Mutating a minibinder against a gamma-glutamylcyclotransferase family protein

The target is a gamma-glutamylcyclotransferase family protein from Comamonadaceae.

Target sequence: MTLLFVYGSLKEGYPNAHVNRGRRLPGEYRTAMPYPMHLVESVLPCLFLAPGKGLPVKGQLFEVDDAALAAMDALERIGEPGGYQRVAIDVVPLDAPERPVQAFVYVQDPALLEREGPHPGPIDEYTPEHAKALRW

Starting binder sequence: GEYTPEQREIVRTARQLLAEIRRKAREKGLEPPSDEEIERRAEEPVRRGDGHLALSRLAKLLSMLD

A model of the two together, with the target as the first chain:
């Protein structure tokens, strides 16, 4: 079993929750350090691997087995050009920030923010309002 | 030609994903992408060298419509 921090569409109650077969741990979490999260092309929540920049990002923590992780890796196109990376970071419970937990998270190379936009951000939370605002 | 075989395959795949996005958007009562937007989104990224990034983003967007 592995810990996975999710901040975007894979969150419980969000558009790709059906892909996430993990078990949600109780409570809300945030990244221990700031990271840039942007809505790529105004739609897709992406966290960028630039620790210390942006904002602490709110999300959810899941316990996942190998099969659950493989399904999410496939959605995030791990190991493919233009896909995400999965890296380990520290996250903290919102109600107990002195108790960090290491978890995997999906991130993209910050150089990709310089590609075609707009990419609104940085933001600290992907919200239901963001998820409902689909556009082309 | 201007496109390599790989670029041509990326454009073909992007068109297929965008057509499916249009179909699902219509089913959900959302405004679908126009024909012009489909062509732009399928071709412009390939011209910039961003074809695989575009495919990744389209696949994720399509999954959000399930």
């Amino acid at each position: 079993m592995t810990l996975l921090f999710v901040y975007g569409s894979l969150k419980e109650g969000y558009p790709n929750a059906h892909v996430n077969r993990g078990r949600r741990l109780p409570g809300e979490y945030r990244t221990a350090m700031p990271y840039p999260m942007h809505l790529v092309e105004s739609v897709l929540p992406c966290l960028f691997l630039a620790p210390g920049k942006g904002l602490p990002v709110k999300g959810q923590l899941f316990e996942v087995d190998d099969a659950a992780l493989a399904a999410m890796d496939a959605l995030e196109r791990i190991g493919e050009p233009g896909g995400y990376q999965r890296v380990a970071i520290d996250v903290v419970p919102l109600d107990a920030p002195e108790r960090p937990v290491q978890a995997f998270v999906y991130v993209q190379d910050p150089a990709l923010l310089e590609r075609e936009g707009p990419h609104p951000g940085p933001i600290d939370e992907y919200t239901p309002e963001h998820a409902k605002a689909l556009r082309w | 030609g201007e496109y390599t075989p790989e670029q041509r395959e990326i454009v073909r795949t992007a068109r297929q994903l965008l057509a499916e996005i249009r179909r699902k958007a219509r089913e959900k009562g959302l405004e679908p992408p126009s024909d012009e937007e489909i062509e732009r989104r399928a071709e412009e990224p390939v011209r910039r060298g961003d074809g695989h990034l575009a495919l990744s983003r389209l696949a994720k967007l399509l999954s959000m419509l399930d």

All structures and outcomes here are computed predictions, and none has been tested experimentally.

The first mutant carries S56E and D66H, and the predicted effect is neutral. Binder S56, in helix 3, hydrogen bonds to the backbone of target G82. Glutamate trades that bond for a salt bridge with target R77, while binder H66 reaches the target's P15 backbone and H18. These gains may simply offset the loss. The starting design remains the parent sequence, on which the next mutant is built.

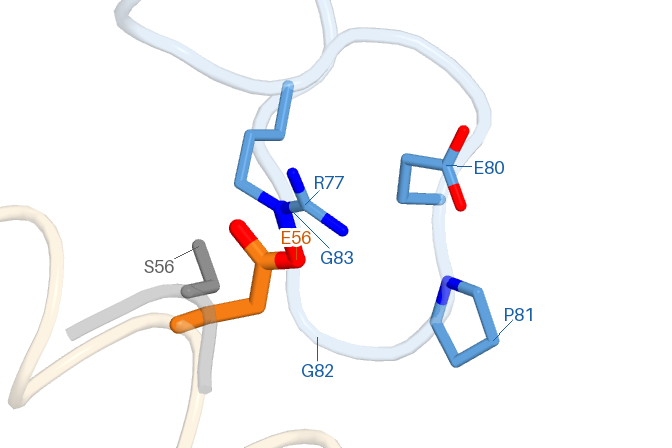
S56E is shown with the old side chain gray, the new one orange, and target residues including R77 and G82 blue. Each close-up shows one of several predicted models, with close polar atoms joined by dashes; the text follows the consensus of the predictions, so the two can differ.

With D50S, H52M and R57N, the design is far less likely to bind, by the model. In the parent sequence, binder D50 and R57 form salt bridges with target R115 and E41 respectively, and binder H52 rests against target P81. The mutant cannot be placed reliably, so its contacts are unknown. Removing the charged partners is a plausible cause, and the mutations are dropped.

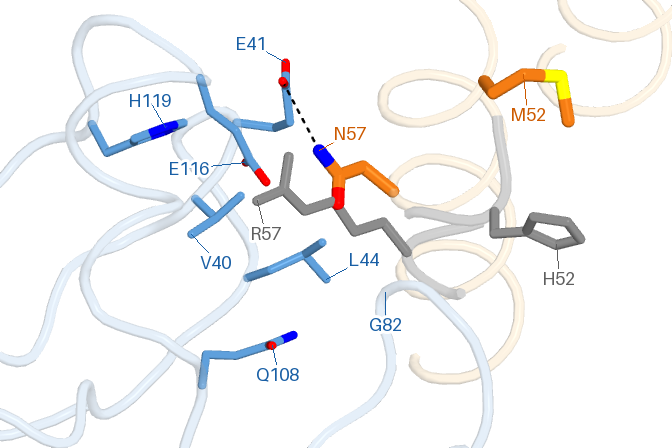
R57N and H52M are shown with target residues including V40, E41, L44 and G82.

S56R, K60R and M64Y together have a strongly negative predicted effect and are discarded. Binder K60 originally pairs with target E76 and hydrogen bonds to target Y84, while binder M64 lies against target S9 and P15. Every replacement is bulkier, so crowding is possible, but there is no dependable structure to confirm it.

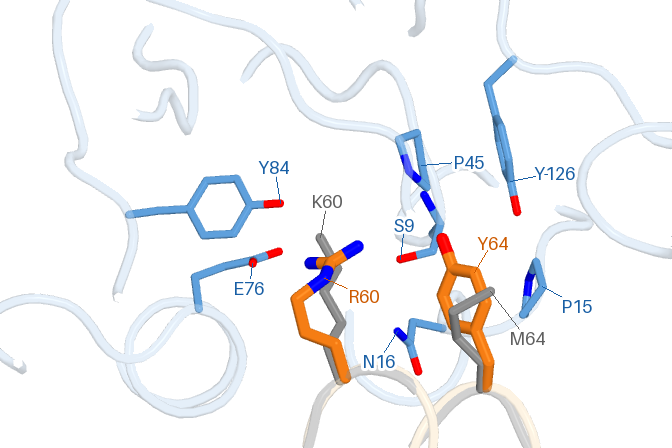
M64Y and K60R are laid onto the parent's pose, near target S9, P15, E76 and Y84.

E44Q and R48K, in helix 2, leave the predicted likelihood of binding about the same. Lysine preserves the arginine's salt bridge with target E116, which the new glutamine only grazes. Either positive side chain seems adequate here. The parent sequence stays as it is.

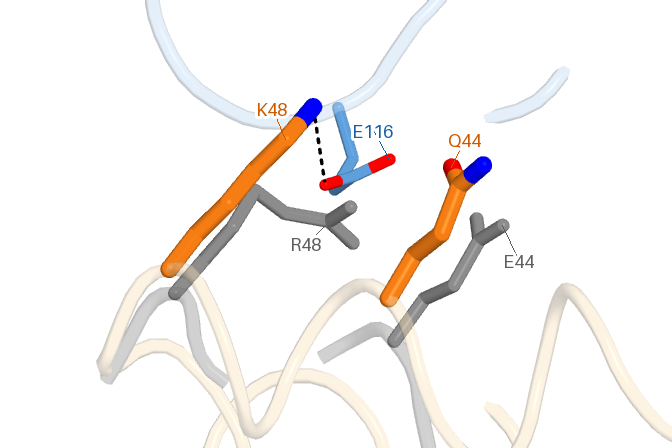
R48K and E44Q are shown beside target E116.

For the loop mutations E31A and P32A, the predicted effect is positive. Binder residue 31 hydrogen bonds to target W136 through its backbone, so alanine keeps the bond, and residue 32 still only brushes that tryptophan. Elsewhere, binder S56 settles against target G82. These small differences do not clearly explain the gain. Both alanines enter the parent sequence.

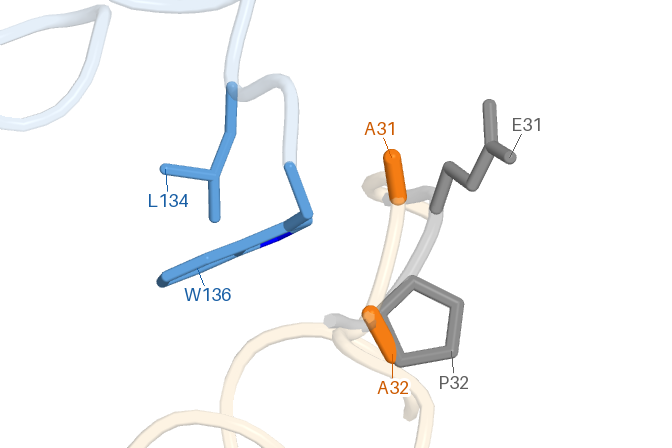
E31A and P32A are shown near target L134 and W136, with the old binder laid onto the new pose.

A mutant with D50E, H52I and L61V is less likely to bind, by the model, and is not kept. Binder positions 50 and 52 retain their partners. At position 61, leucine touches target L44, L134 and W136, whereas valine touches V43 and L44. Binder M64 also loses contact with target S9 and L44. Valine may be too small for this hydrophobic patch, though its effect is not isolated.

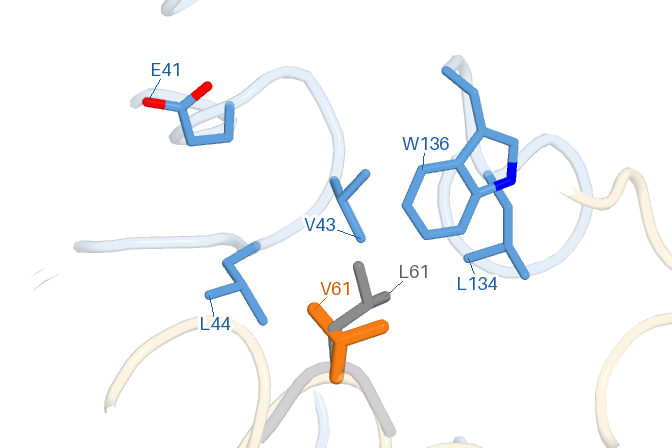
L61V is shown among target V43, L44, L134 and W136.

Combining R41F with D50S has a large negative predicted effect. Phenylalanine still lies against target W136, but the salt bridges from binder R41 to target E41 and from binder D50 to target R115 are gone. Binder R48 picks up target E41, apparently without making up the loss. This suggests that charge pairing matters at one or both mutated positions, and the parent sequence keeps R41 and D50.

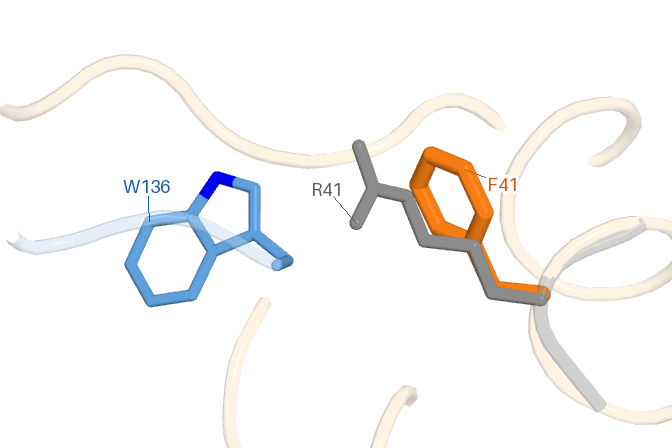
R41F is shown beside target W136, with the old binder laid onto the new pose.

A31L, S56T and L61I make the design more likely to bind, by the model. Threonine keeps serine's hydrogen bond to the target G82 backbone and, with its extra methyl group, also contacts target R77 and Y84. Isoleucine gives up target L134 and W136 to sit against E41, V43 and L44, and binder R41 gains a hydrogen bond to the target E41 backbone. The loop's backbone bond is unchanged. A closer fit along helix 3 is a reasonable explanation, and all three mutations are carried forward.

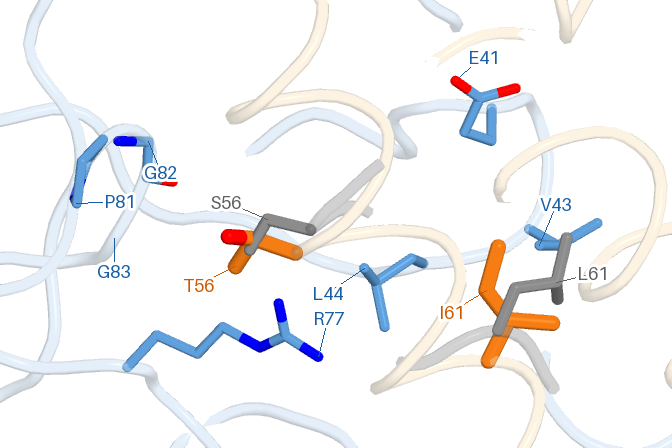
S56T and L61I are shown with target E41, V43, L44, R77 and G82.

Next come L31A, D35E and A59S, whose predicted effect is positive. Binder A59 hardly reaches target R77, but serine supplies a hydroxyl that hydrogen bonds to it. Binder R41 also gains a bond to target S42. Binder position 35 has no consistent target contact before or after, and position 31 keeps its backbone bond. The serine offers the most direct explanation, although it is not tested alone. This mutant becomes the parent sequence.

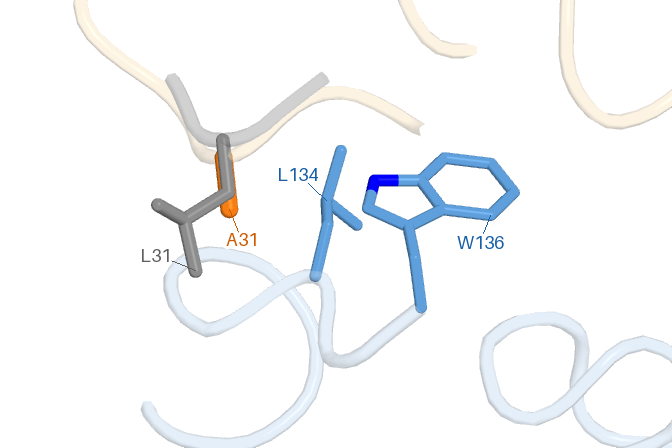
L31A is shown near target L134 and W136.

The predicted effect of A32E, L55Y and I61L is negative. The new tyrosine leans on target R77, which now hydrogen bonds to binder T56 in place of S59. Leucine at 61 keeps target V43 but loses E41 and L44, and binder R41 loses its bond to the target E41 backbone. Either disturbance could be responsible, and none of the mutations is retained.

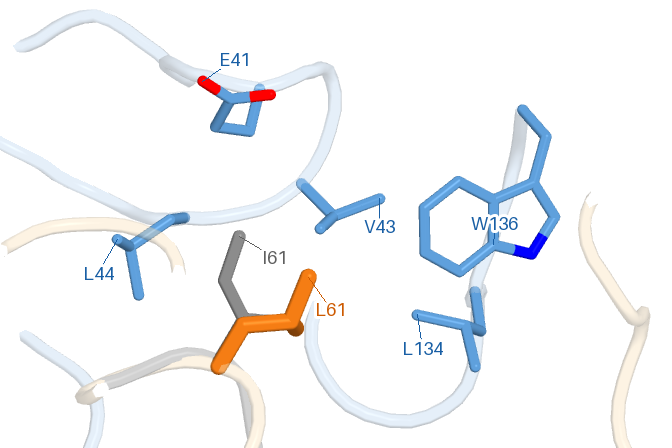
I61L is shown with target E41, V43 and L44.

L30R, R57P and K60R leave the design much less likely to bind, by the model, and are set aside. In this parent sequence, binder R57 hydrogen bonds to target Q108 and pairs with target E116. Proline keeps only the nonpolar contacts with target V40 and L44, and it may strain the helix. Arginine at 60 preserves the salt bridge with target E76 but loses the hydrogen bond to Y84. A new bond from binder R30 to the target K132 backbone apparently cannot compensate.

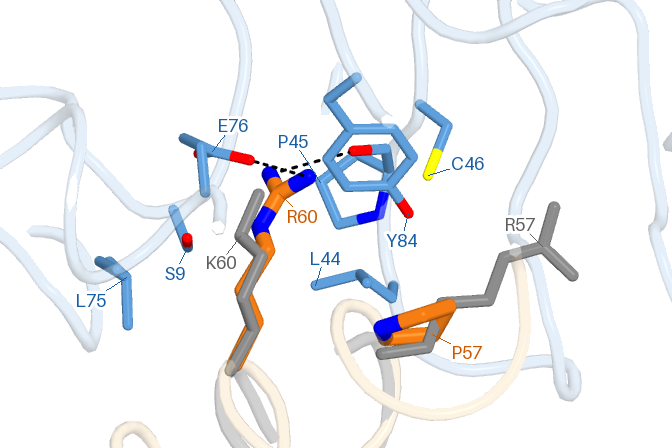
K60R and R57P are shown with target L44, L75, E76 and Y84.

Introducing A31P, A32P and I61L has a negative predicted effect, so the parent sequence stands. The loop keeps its backbone bond to target W136 despite the prolines. As in the earlier I61L mutant, position 61 loses target E41 and binder R41 loses its bond to that residue's backbone. The repetition suggests that isoleucine's shape suits this surface better than leucine's, even though the two are the same size.

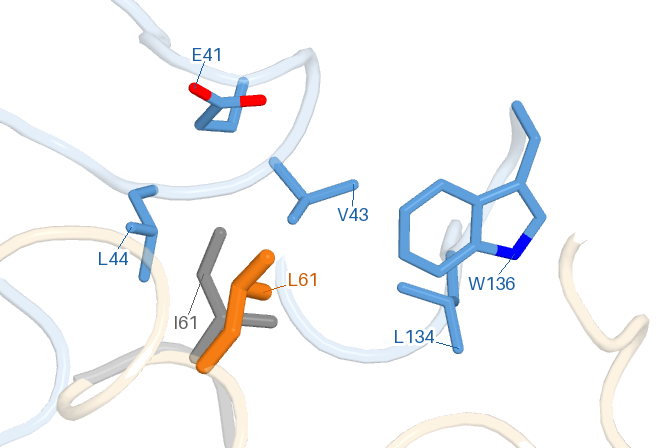
I61L is shown among target E41, V43, L44, L134 and W136.

The mutant bearing D50S, R57N and K60G is far less likely to bind, by the model, and is discarded. These mutations remove the salt bridges those positions make with target R115, E116 and E76, respectively. Glycine retains the backbone bond to target N16 but has no side chain to fill the space among target L44, L75 and Y84, and it tends to loosen helices. Lost charge pairing and lost packing probably both contribute.

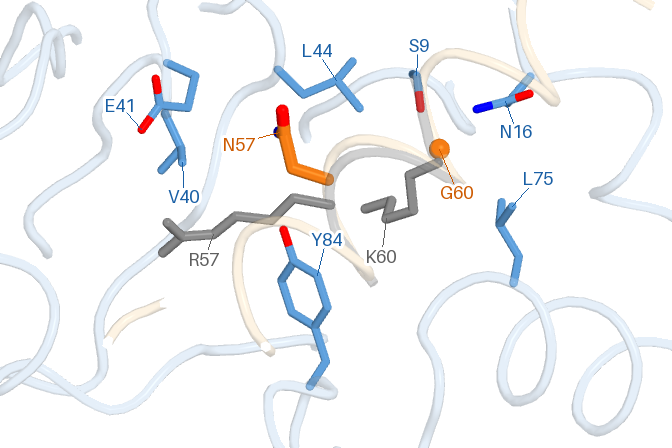
R57N and K60G are shown with target N16, V40, L44, L75 and Y84.

For R57G, K60Y and S63M, the predicted effect is strongly negative. Glycine loses nearly everything binder R57 provides. Tyrosine turns toward target S9, P45 and Y126, abandoning lysine's bonds to E76 and Y84, and methionine exchanges serine's hydrogen bond to target N16 for contact with L75. The binder also shifts on the target, so the new contacts may reflect displacement more than a good fit. The parent sequence is unchanged.

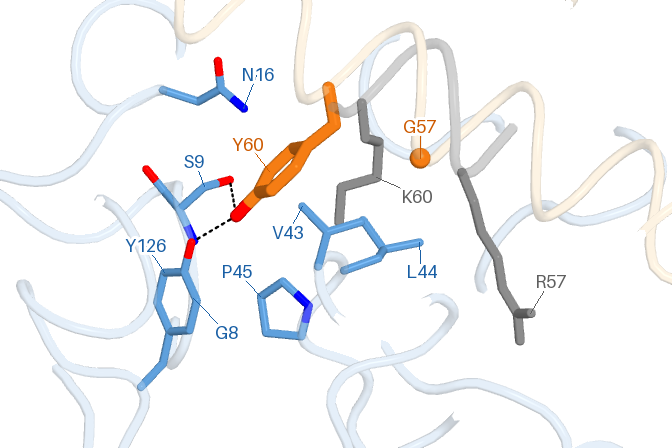
K60Y and R57G are shown with target S9, N16, L44, P45 and Y126.

With A31F and K60F, binding is less likely, by the model, and neither is kept. Binder F31 adds contact with target R135. Binder F60 still lies against target L44, E76 and Y84, but its ring can form neither the salt bridge nor the side-chain hydrogen bond. Lysine probably suits this site because it offers both a nonpolar stem and a charged tip.

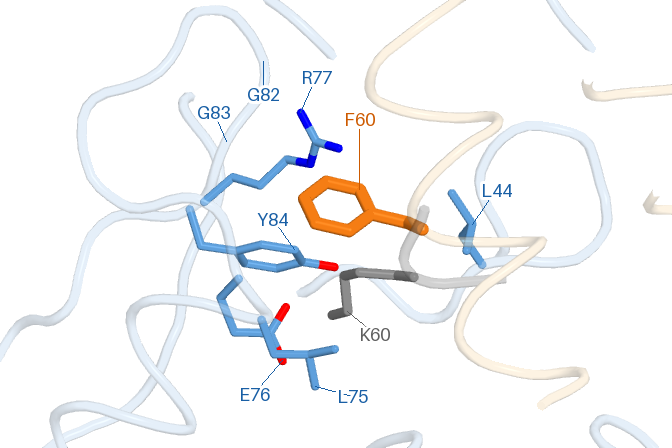
K60F is shown among target L44, E76, R77, G83 and Y84.

Pairing A31E with S63L gives a large negative predicted effect, and both are dropped. Glutamate gains a salt bridge with target R135 and rests against W136, while leucine touches target N16 without serine's hydrogen bond. Covering a polar amide with a nonpolar group may be costly, which would also fit the S63M mutant. However, an earlier gain came with the removal of binder E31, so the glutamate may share the blame.

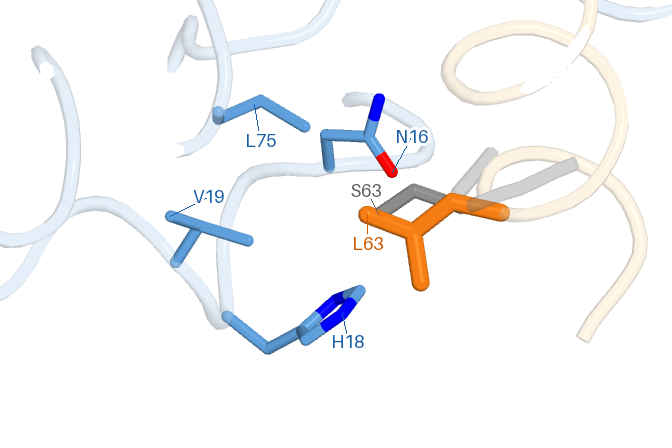
S63L is shown with target N16, H18, V19 and L75.

The best design overall carries E31A, P32A, D35E, S56T, A59S and L61I, and by the model it is far more likely to bind than the starting design.

Final binder sequence: GEYTPEQREIVRTARQLLAEIRRKAREKGLAAPSEEEIERRAEEPVRRGDGHLALTRLSKILSMLD

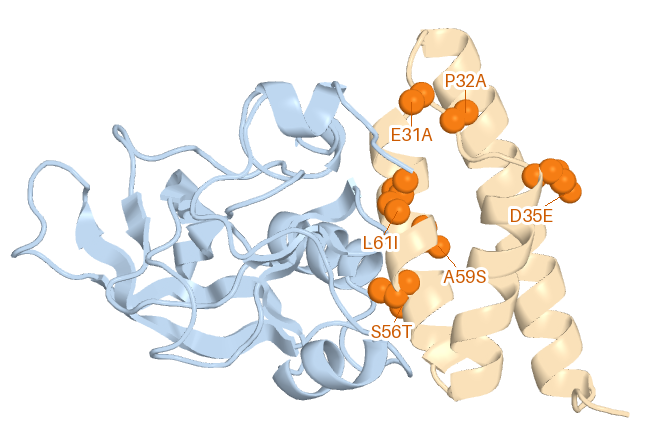
The whole final complex is shown with the target pale blue, the binder pale orange, and side chains that differ from the start as orange spheres.

The predictions favor a binder whose helix 3 carries most of the interface and matches the target's charges. Binder D50 pairs with target R115, binder R57 with target E116, and binder K60 with target E76, with the two long side chains also covering target L44. From helix 2, binder R41 engages target E41, S42 and W136. Binder I21, P33 and E37 also surround that tryptophan, and position 31 bonds to it through the backbone, so alanine suffices there.

Between the charged residues, the favored side chains are compact. Hydroxyl groups at binder T56, S59 and S63 serve the target's G82 backbone, R77 and N16 respectively, and isoleucine at binder position 61 fits against target E41, V43 and L44.

The predictions disfavor removing the charges at binder positions 41, 50, 57 and 60, replacing K60 even with arginine, putting a large nonpolar residue at 63, or using valine or leucine at 61 in preference to isoleucine. Because every mutant combines several mutations, these preferences are inferences, firmest at positions 57 and 60, where varied replacements consistently accompany weaker predicted binding.